# Reading a minibinder's interface with a DUF309 protein

The target is a DUF309 domain-containing protein from a Chloroflexota bacterium.

Target sequence: MNASTAAPRADHPKLTAALATLASADLGSPCGQPPPPLLEKAIREFNEGEFFEQHETIETLWRAEPGAVRHLYEGILLVGVGLYHTLEKHNFYGACVKLDHGIRLLSVCPVTCHGLDVARLVEDARRARRHLVRLGPDGIARFRRDRVPRIHRVQAVA

Starting minibinder, 87 residues: MLEEDPLINIAMELFADADDLSKEMFDKIEKAKKEGKDPKDLVEYVKKNFGIDVRAYIEEYGEEPSDEDAEMVILYMVEMYKRQNKR

Folding the sequences together gives this model.
Amino acid sequence: MNASTAAPRADHPKLTAALATLASADLGSPCGQPPPPLLEKAIREFNEGEFFEQHETIETLWRAEPGAVRHLYEGILLVGVGLYHTLEKHNFYGACVKLDHGIRLLSVCPVTCHGLDVARLVEDARRARRHLVRLGPDGIARFRRDRVPRIHRVQAVA
Amino acid sequence: MLEEDPLINIAMELFADADDLSKEMFDKIEKAKKEGKDPKDLVEYVKKNFGIDVRAYIEEYGEEPSDEDAEMVILYMVEMYKRQNKR
Repeated sequence: MNASTAAPRADHPKLTAALATLASADLGSPCGQPPPPLLEKAIREFNEGEFFEQHETIETLWRAEPGAVRHLYEGILLVGVGLYHTLEKHNFYGACVKLDHGIRLLSVCPVTCHGLDVARLVEDARRARRHLVRLGPDGIARFRRDRVPRIHRVQAVA
Repeated sequence: MLEEDPLINIAMELFADADDLSKEMFDKIEKAKKEGKDPKDLVEYVKKNFGIDVRAYIEEYGEEPSDEDAEMVILYMVEMYKRQNKR
């Protein structure tokens, strides 16, 4: 995914820049903080299947965050938008693109951030995207509800 | 996962970002393609009638947009719509 040495016109400069920012950033300090209130709201909306509302909530947070941790928020936003395209709009190509971009951003984030199990979200989003791709453009209406990712908190050690 | 053709990827991004994609819209686009003489005709038609500025979207990718590339993006969007909306 390093577009700096290739010349494919379809490489997404905004995504490439975000990935480069994450790759060079130390997110340990911001990820160690509790989730901001808007992130808490967006997680609830995501987990309740309110993906349009989640998109609005997390976009506000993303725009307000100047640090590299904003790309965690962007990754969550994009997964949610991908699910919106899948479940509400039945836009197969849009869903595939948004899920791919969200997964790629989240995959470069720490495995835990703001107490969220980011690694689990990546795994579940990949599974959702594989399911979508296997259905194809004709089969999007058959997307299984049990393949919709949820955002989990990391489990406390007992 | 994505196609190797850069214009296909741009079309997929635009397809994902565009509001209110419809059969009626793409039927009108295909008709305009048949009636036009040059790639610029379709590109301007789509911008004027649907508010979709494909050249500007290509510029966002850091490319120098051409009317030929912009037309190809539009035609990829038509094909994508047909493939996901076969009824």

All structures and changes in binding here are computed, and none has been checked by experiment.

The binder's first helix lies against target Y93, G94, V97 and K98. Its fourth helix meets the target's D11 to K14 stretch, and its fifth meets target N91 to Y93 and P137. Each round mutates the reference, meaning the best design so far. Mutated positions always belong to the binder.

## Around the fourth and fifth helices

Problem: Round 1 changes E to D at position 60, E to K at position 64 and R to Y at position 83. Binder E60 forms a salt bridge with target K14, loop residue E64 has no steady partner, and R83 rests on target P137. Is the variant predicted to bind worse than the reference?

Solution: Yes, worse, and it cannot be placed reliably on the target. A shorter acid may miss K14, but no single mutation can be blamed.

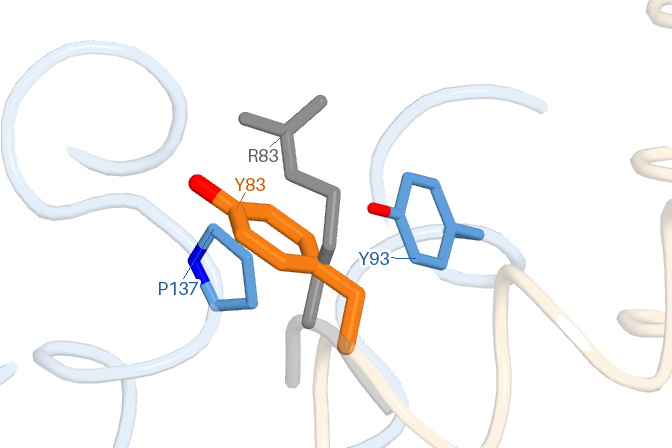
R to Y at position 83 near target Y93 and P137, with the old side chain gray, the new one orange and the target's residues blue. Dashes in these pictures mark polar contacts in a single prediction; only those that persist from model to model count as bonds in the text.

Problem: Round 2 changes M to E at position 72, a fifth-helix site with no steady target contact. Would you expect a stronger or weaker binder?

Solution: Neither; predicted binding is comparable. Glutamate also finds no partner, which probably explains why the added charge matters little.

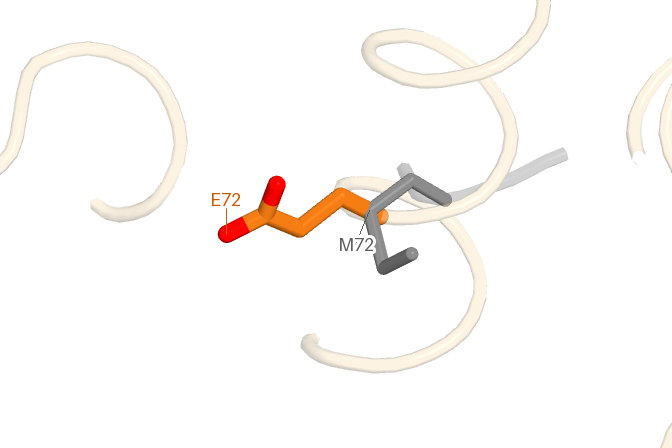
M to E at position 72, with no target residue close enough to draw.

Problem: Round 3 changes Y to D at position 61. This fourth-helix tyrosine lies against target D11, H12 and P13 and hydrogen-bonds to H12. Would the modelled complex be more or less stable?

Solution: Less stable, with no dependable binding geometry. Aspartate likely covers too little surface, and it brings negative charge near target D11.

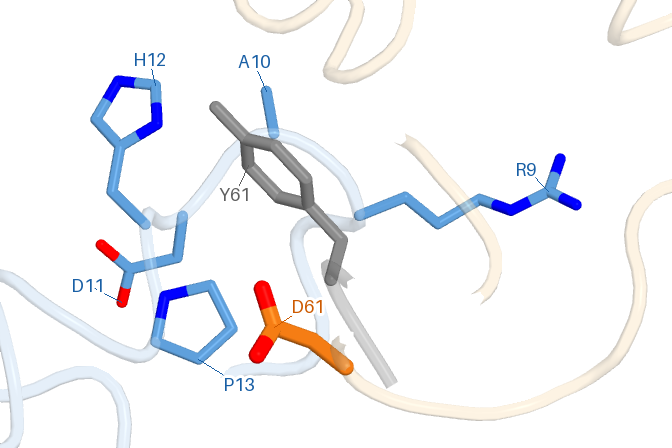
Y to D at position 61, overlaid on the earlier design's pose beside target R9 to P13.

## The first helix and the target's N-terminal stretch

Problem: Round 4 changes P to L at position 6, A to P at position 16 and Y to F at position 61. Binder P6 grazes target A10, and Y61 covers target D11 to P13. Binder A16 nestles against target G94 and K98, its backbone hydrogen-bonded to target H85. Which way does predicted affinity move?

Solution: Downward, and the pose becomes uncertain. Phenylalanine lacks tyrosine's hydroxyl and proline can distort a helix, but this round cannot separate the effects.

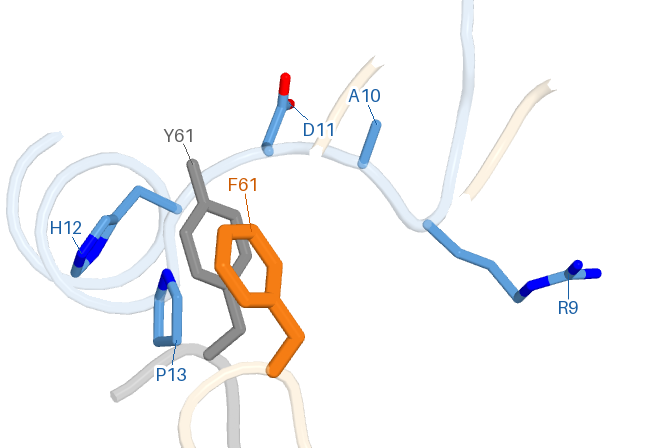
Y to F at position 61 beside target R9 to P13.

Problem: Round 5 makes only A to P at position 16, the site facing target H85, G94 and K98. Is predicted binding worse than the reference's?

Solution: Yes, and again no clear pose emerges. Proline's ring probably disturbs the backbone where it approaches H85. This mutation could by itself account for round 4.

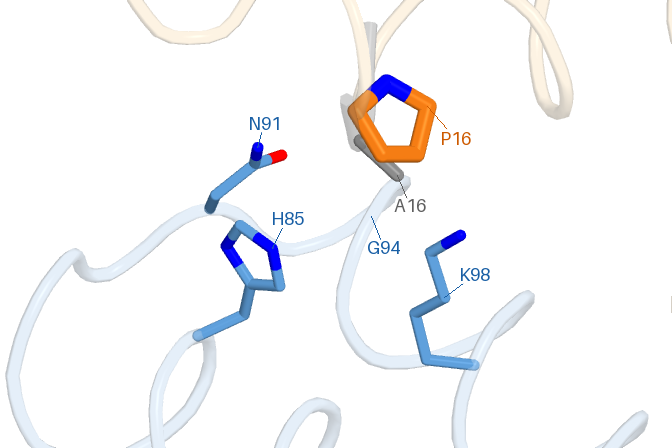
A to P at position 16 among target H85, N91, G94 and K98.

Problem: Round 6 changes M to F at position 12, where the first helix presses on target Y93 and V97. Should the binder come out stronger or weaker?

Solution: Weaker, by prediction, with no trustworthy placement. Both side chains are hydrophobic, so shape is the likely issue: methionine can bend to fit where a rigid ring cannot.

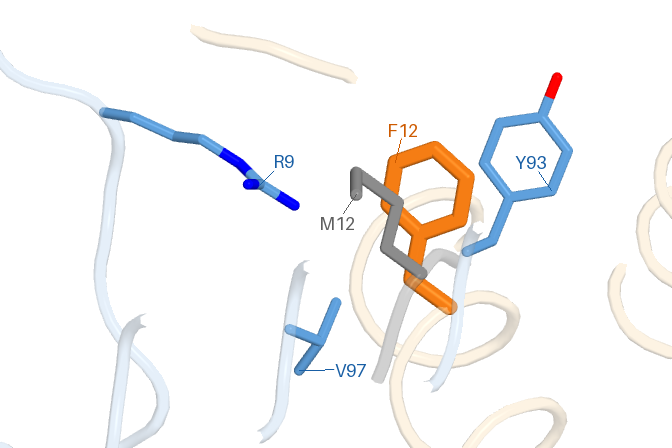
M to F at position 12 near target R9, Y93 and V97.

Problem: Round 7 changes L to M at position 7, E to G at position 60 and Y to Q at position 61. Binder L7 has no steady target contact, E60 pairs with target K14, and Y61 covers target D11 to P13. Does the computed complex gain or lose stability?

Solution: It loses stability and has no convincing pose. Losing the ring would fit round 3, though glycine also removes a salt bridge and may loosen the helix.

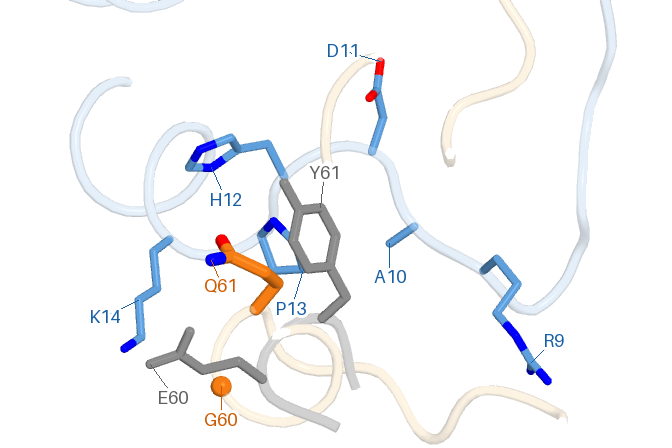
Y to Q at position 61 and E to G at position 60 beside target R9 to K14.

Problem: Round 8 changes L to E at position 2, E to Y at position 60 and Y to A at position 61. Binder L2 sits in a loop without a steady partner, while E60 and Y61 meet target D11 to K14. Where does predicted affinity go?

Solution: Down, with the binding mode unresolved. A tyrosine at 60 apparently cannot replace the one at 61, although the mutations are not tested separately.

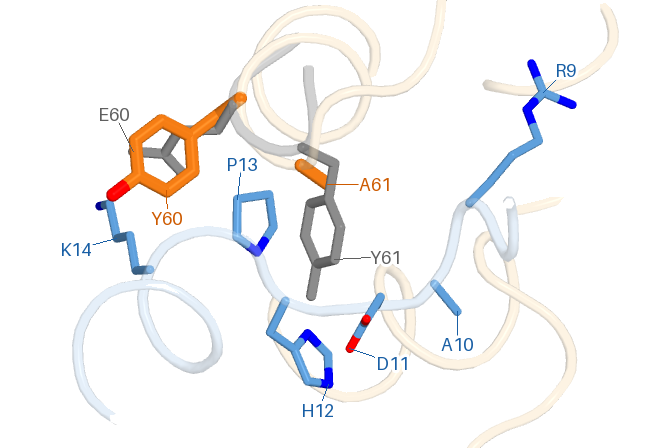
E to Y at position 60 and Y to A at position 61, overlaid on the earlier design's pose beside target R9 to K14.

Problem: Round 9 changes A to G at position 16, removing the methyl group that touches target G94 and K98. Is this predicted to be a worse binder?

Solution: No, it binds better in the model and becomes the reference. G16 keeps the backbone hydrogen bond to target H85, and the pose shifts. Binder Q84 gains a hydrogen bond to target N91, while binder E13 loses its bond to target H101 and binder F15 stops packing against N91. Having no side chain may let the helix settle more favorably, whereas proline would obstruct it.

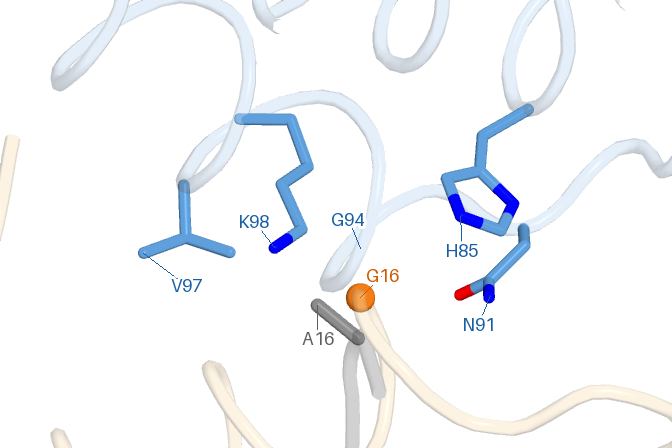
A to G at position 16 among target H85, N91, G94, V97 and K98.

## The rim of the interface

Problem: Round 10 changes N to H at position 9, A to M at position 18 and Y to F at position 81. Binder N9 and Y81 have no steady target contacts, and loop residue A18 just brushes target H85. Would you expect stronger or weaker binding?

Solution: Stronger, as predicted, and all three mutations enter the reference. Binder H9 skims target A10, M18 still only brushes H85, and F81 has no steady partner. Binder D20 gains a salt bridge with target K89 and binder L21 packs against target N91, while binder E60 stops packing against target H12. The gain may come from that loop settling, but no one mutation earns the credit.

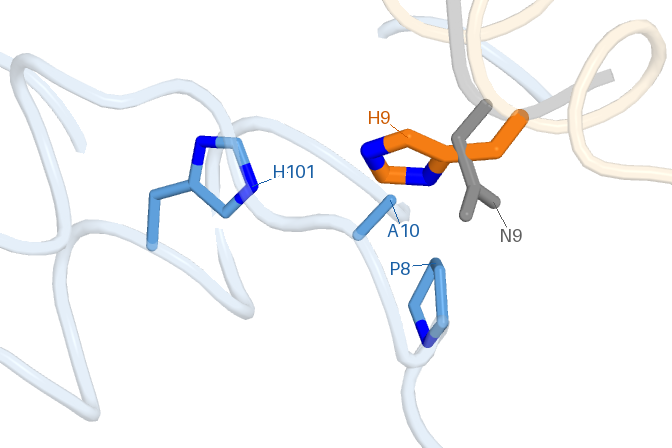
N to H at position 9 near target P8, A10 and H101.

Problem: Round 11 changes E to Q at position 60, where the glutamate now hydrogen-bonds to target H12. Is the modelled complex more or less stable?

Solution: About equally stable, so the reference stands. Q60 only lightly touches target H12 and P13, while binder Y61 gains packing against P13. The charge at 60 seems dispensable here.

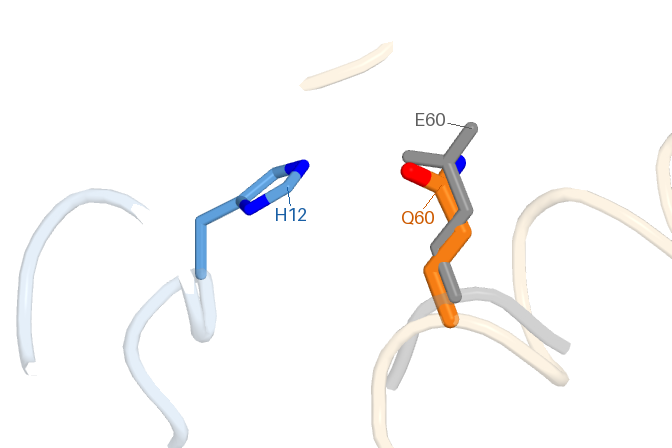
E to Q at position 60 beside target H12.

Problem: Round 12 changes F to Y at position 81, restoring the original residue at a site without steady target contact. Which way does predicted affinity move?

Solution: It stays about level, and F81 is kept. Y81 also lacks a partner, though contacts elsewhere reshuffle, including the loss of binder L21 against target N91. Round 10's gain therefore probably owes little to position 81.

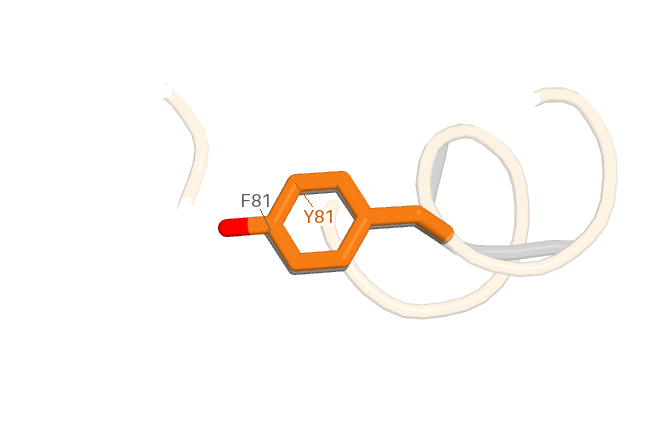
F to Y at position 81, with no target residue close enough to draw.

## Polar contacts and their neighbors

Problem: Round 13 changes H to I at position 9, D to W at position 17 and Q to L at position 84. Binder H9 skims target A10, and D17 forms a salt bridge with target K98. Binder Q84 lies against target N91, F92, Y93 and P137, hydrogen-bonding to N91 and the backbone of F92 and Y93. Is predicted binding worse?

Solution: Yes, far worse, with no credible pose. Neither leucine nor tryptophan can reproduce the polar contacts it replaces, but their shares of the loss are unknown.

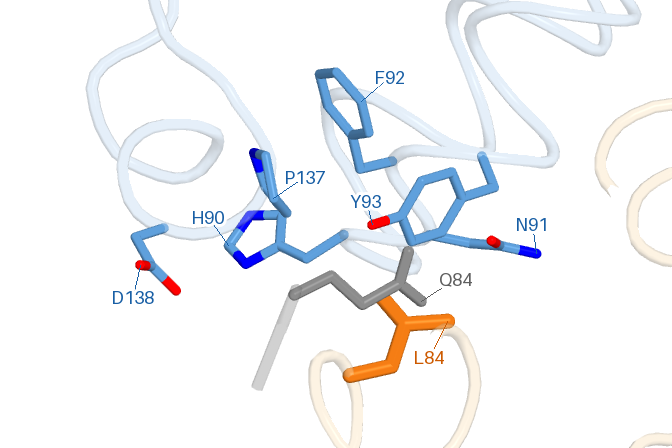
Q to L at position 84 near target H90 to Y93, P137 and D138.

Problem: Round 14 makes only Q to F at position 84, the fifth-helix site bonded to target N91, F92 and Y93. Stronger or weaker?

Solution: Predicted binding is far weaker, and the pose is undetermined. Like leucine, phenylalanine has no side-chain hydrogen-bonding groups, so it probably leaves the target's backbone unsatisfied. Its bulk may also interfere.

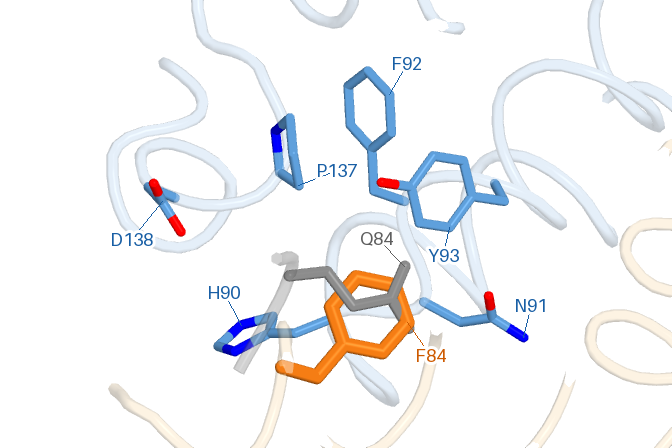
Q to F at position 84 near target H90 to Y93, P137 and D138.

Problem: Round 15 changes D to N at position 17, the first-helix partner in the salt bridge with target K98. Would the computed complex be more or less stable?

Solution: More stable, and N17 joins the reference. It hydrogen-bonds to K98. Binder E13 gains packing against target H101, and binder Y57 and E60 against target H12, while binder Q84 stops packing against target F92. A neutral amide may cost less to shield from water while still engaging the lysine.

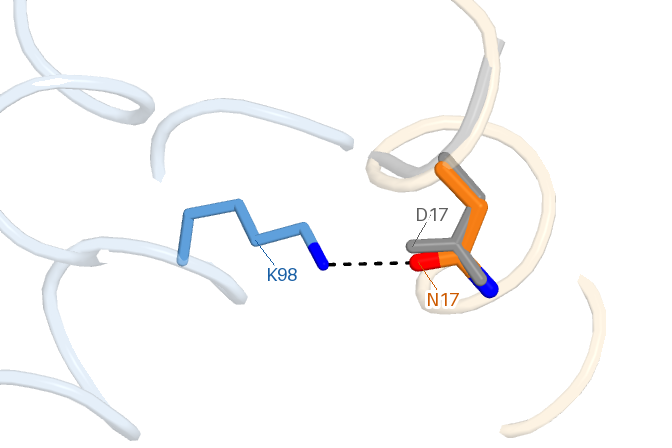
D to N at position 17 beside target K98.

Problem: Round 16 changes Y to A at position 57, a fourth-helix residue resting on target H12. Where does predicted affinity go?

Solution: Downward, so Y57 stays. Alanine makes no steady target contact. Binder E13 picks up packing against H12, but apparently too little to replace the ring.

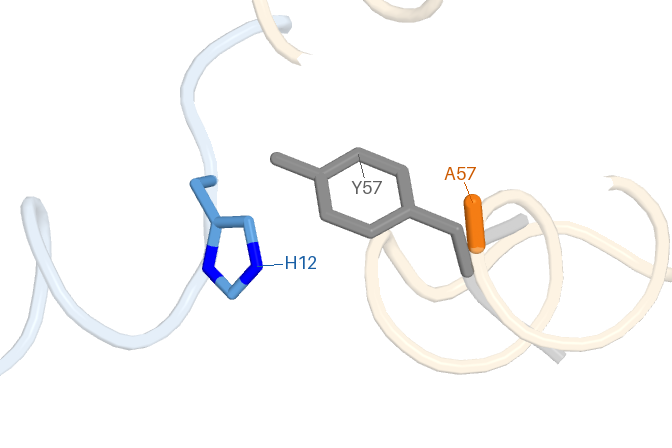
Y to A at position 57 beside target H12.

## What the target favors

The best design comes from round 15 and carries H9, G16, N17, M18 and F81. It is predicted to bind far better than the start, with a confidently modelled interface.

Final sequence: MLEEDPLIHIAMELFGNMDDLSKEMFDKIEKAKKEGKDPKDLVEYVKKNFGIDVRAYIEEYGEEPSDEDAEMVILYMVEMFKRQNKR

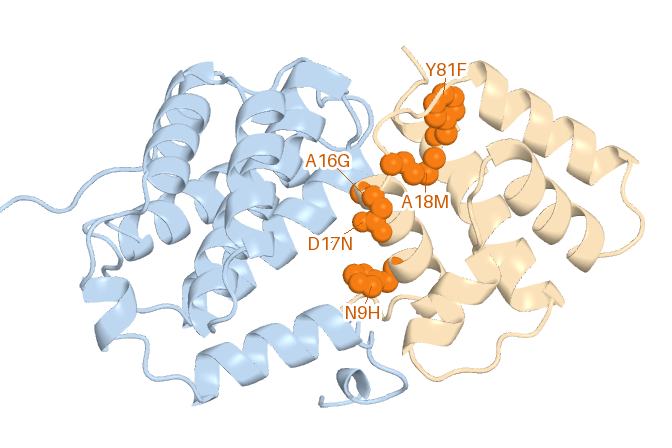
The whole final complex, with the target pale blue, the binder pale orange and side chains that differ from the start as orange spheres.

On the binder's first helix, the predictions favor flexible methionine at 12 against target Y93 and V97, glycine at 16 beside target H85, and a neutral amide at 17 for target K98. On the fourth, they favor tyrosines at 57 and 61 around target H12. On the fifth, they favor glutamine at 84, hydrogen-bonded to target N91 and the F92 and Y93 backbone.

Binder positions 60, 72 and 81 tolerate the single substitutions tried. The predictions argue against proline at 16, phenylalanine at 12, trading away the tyrosine at 57 or 61, and a hydrophobic side chain at 84.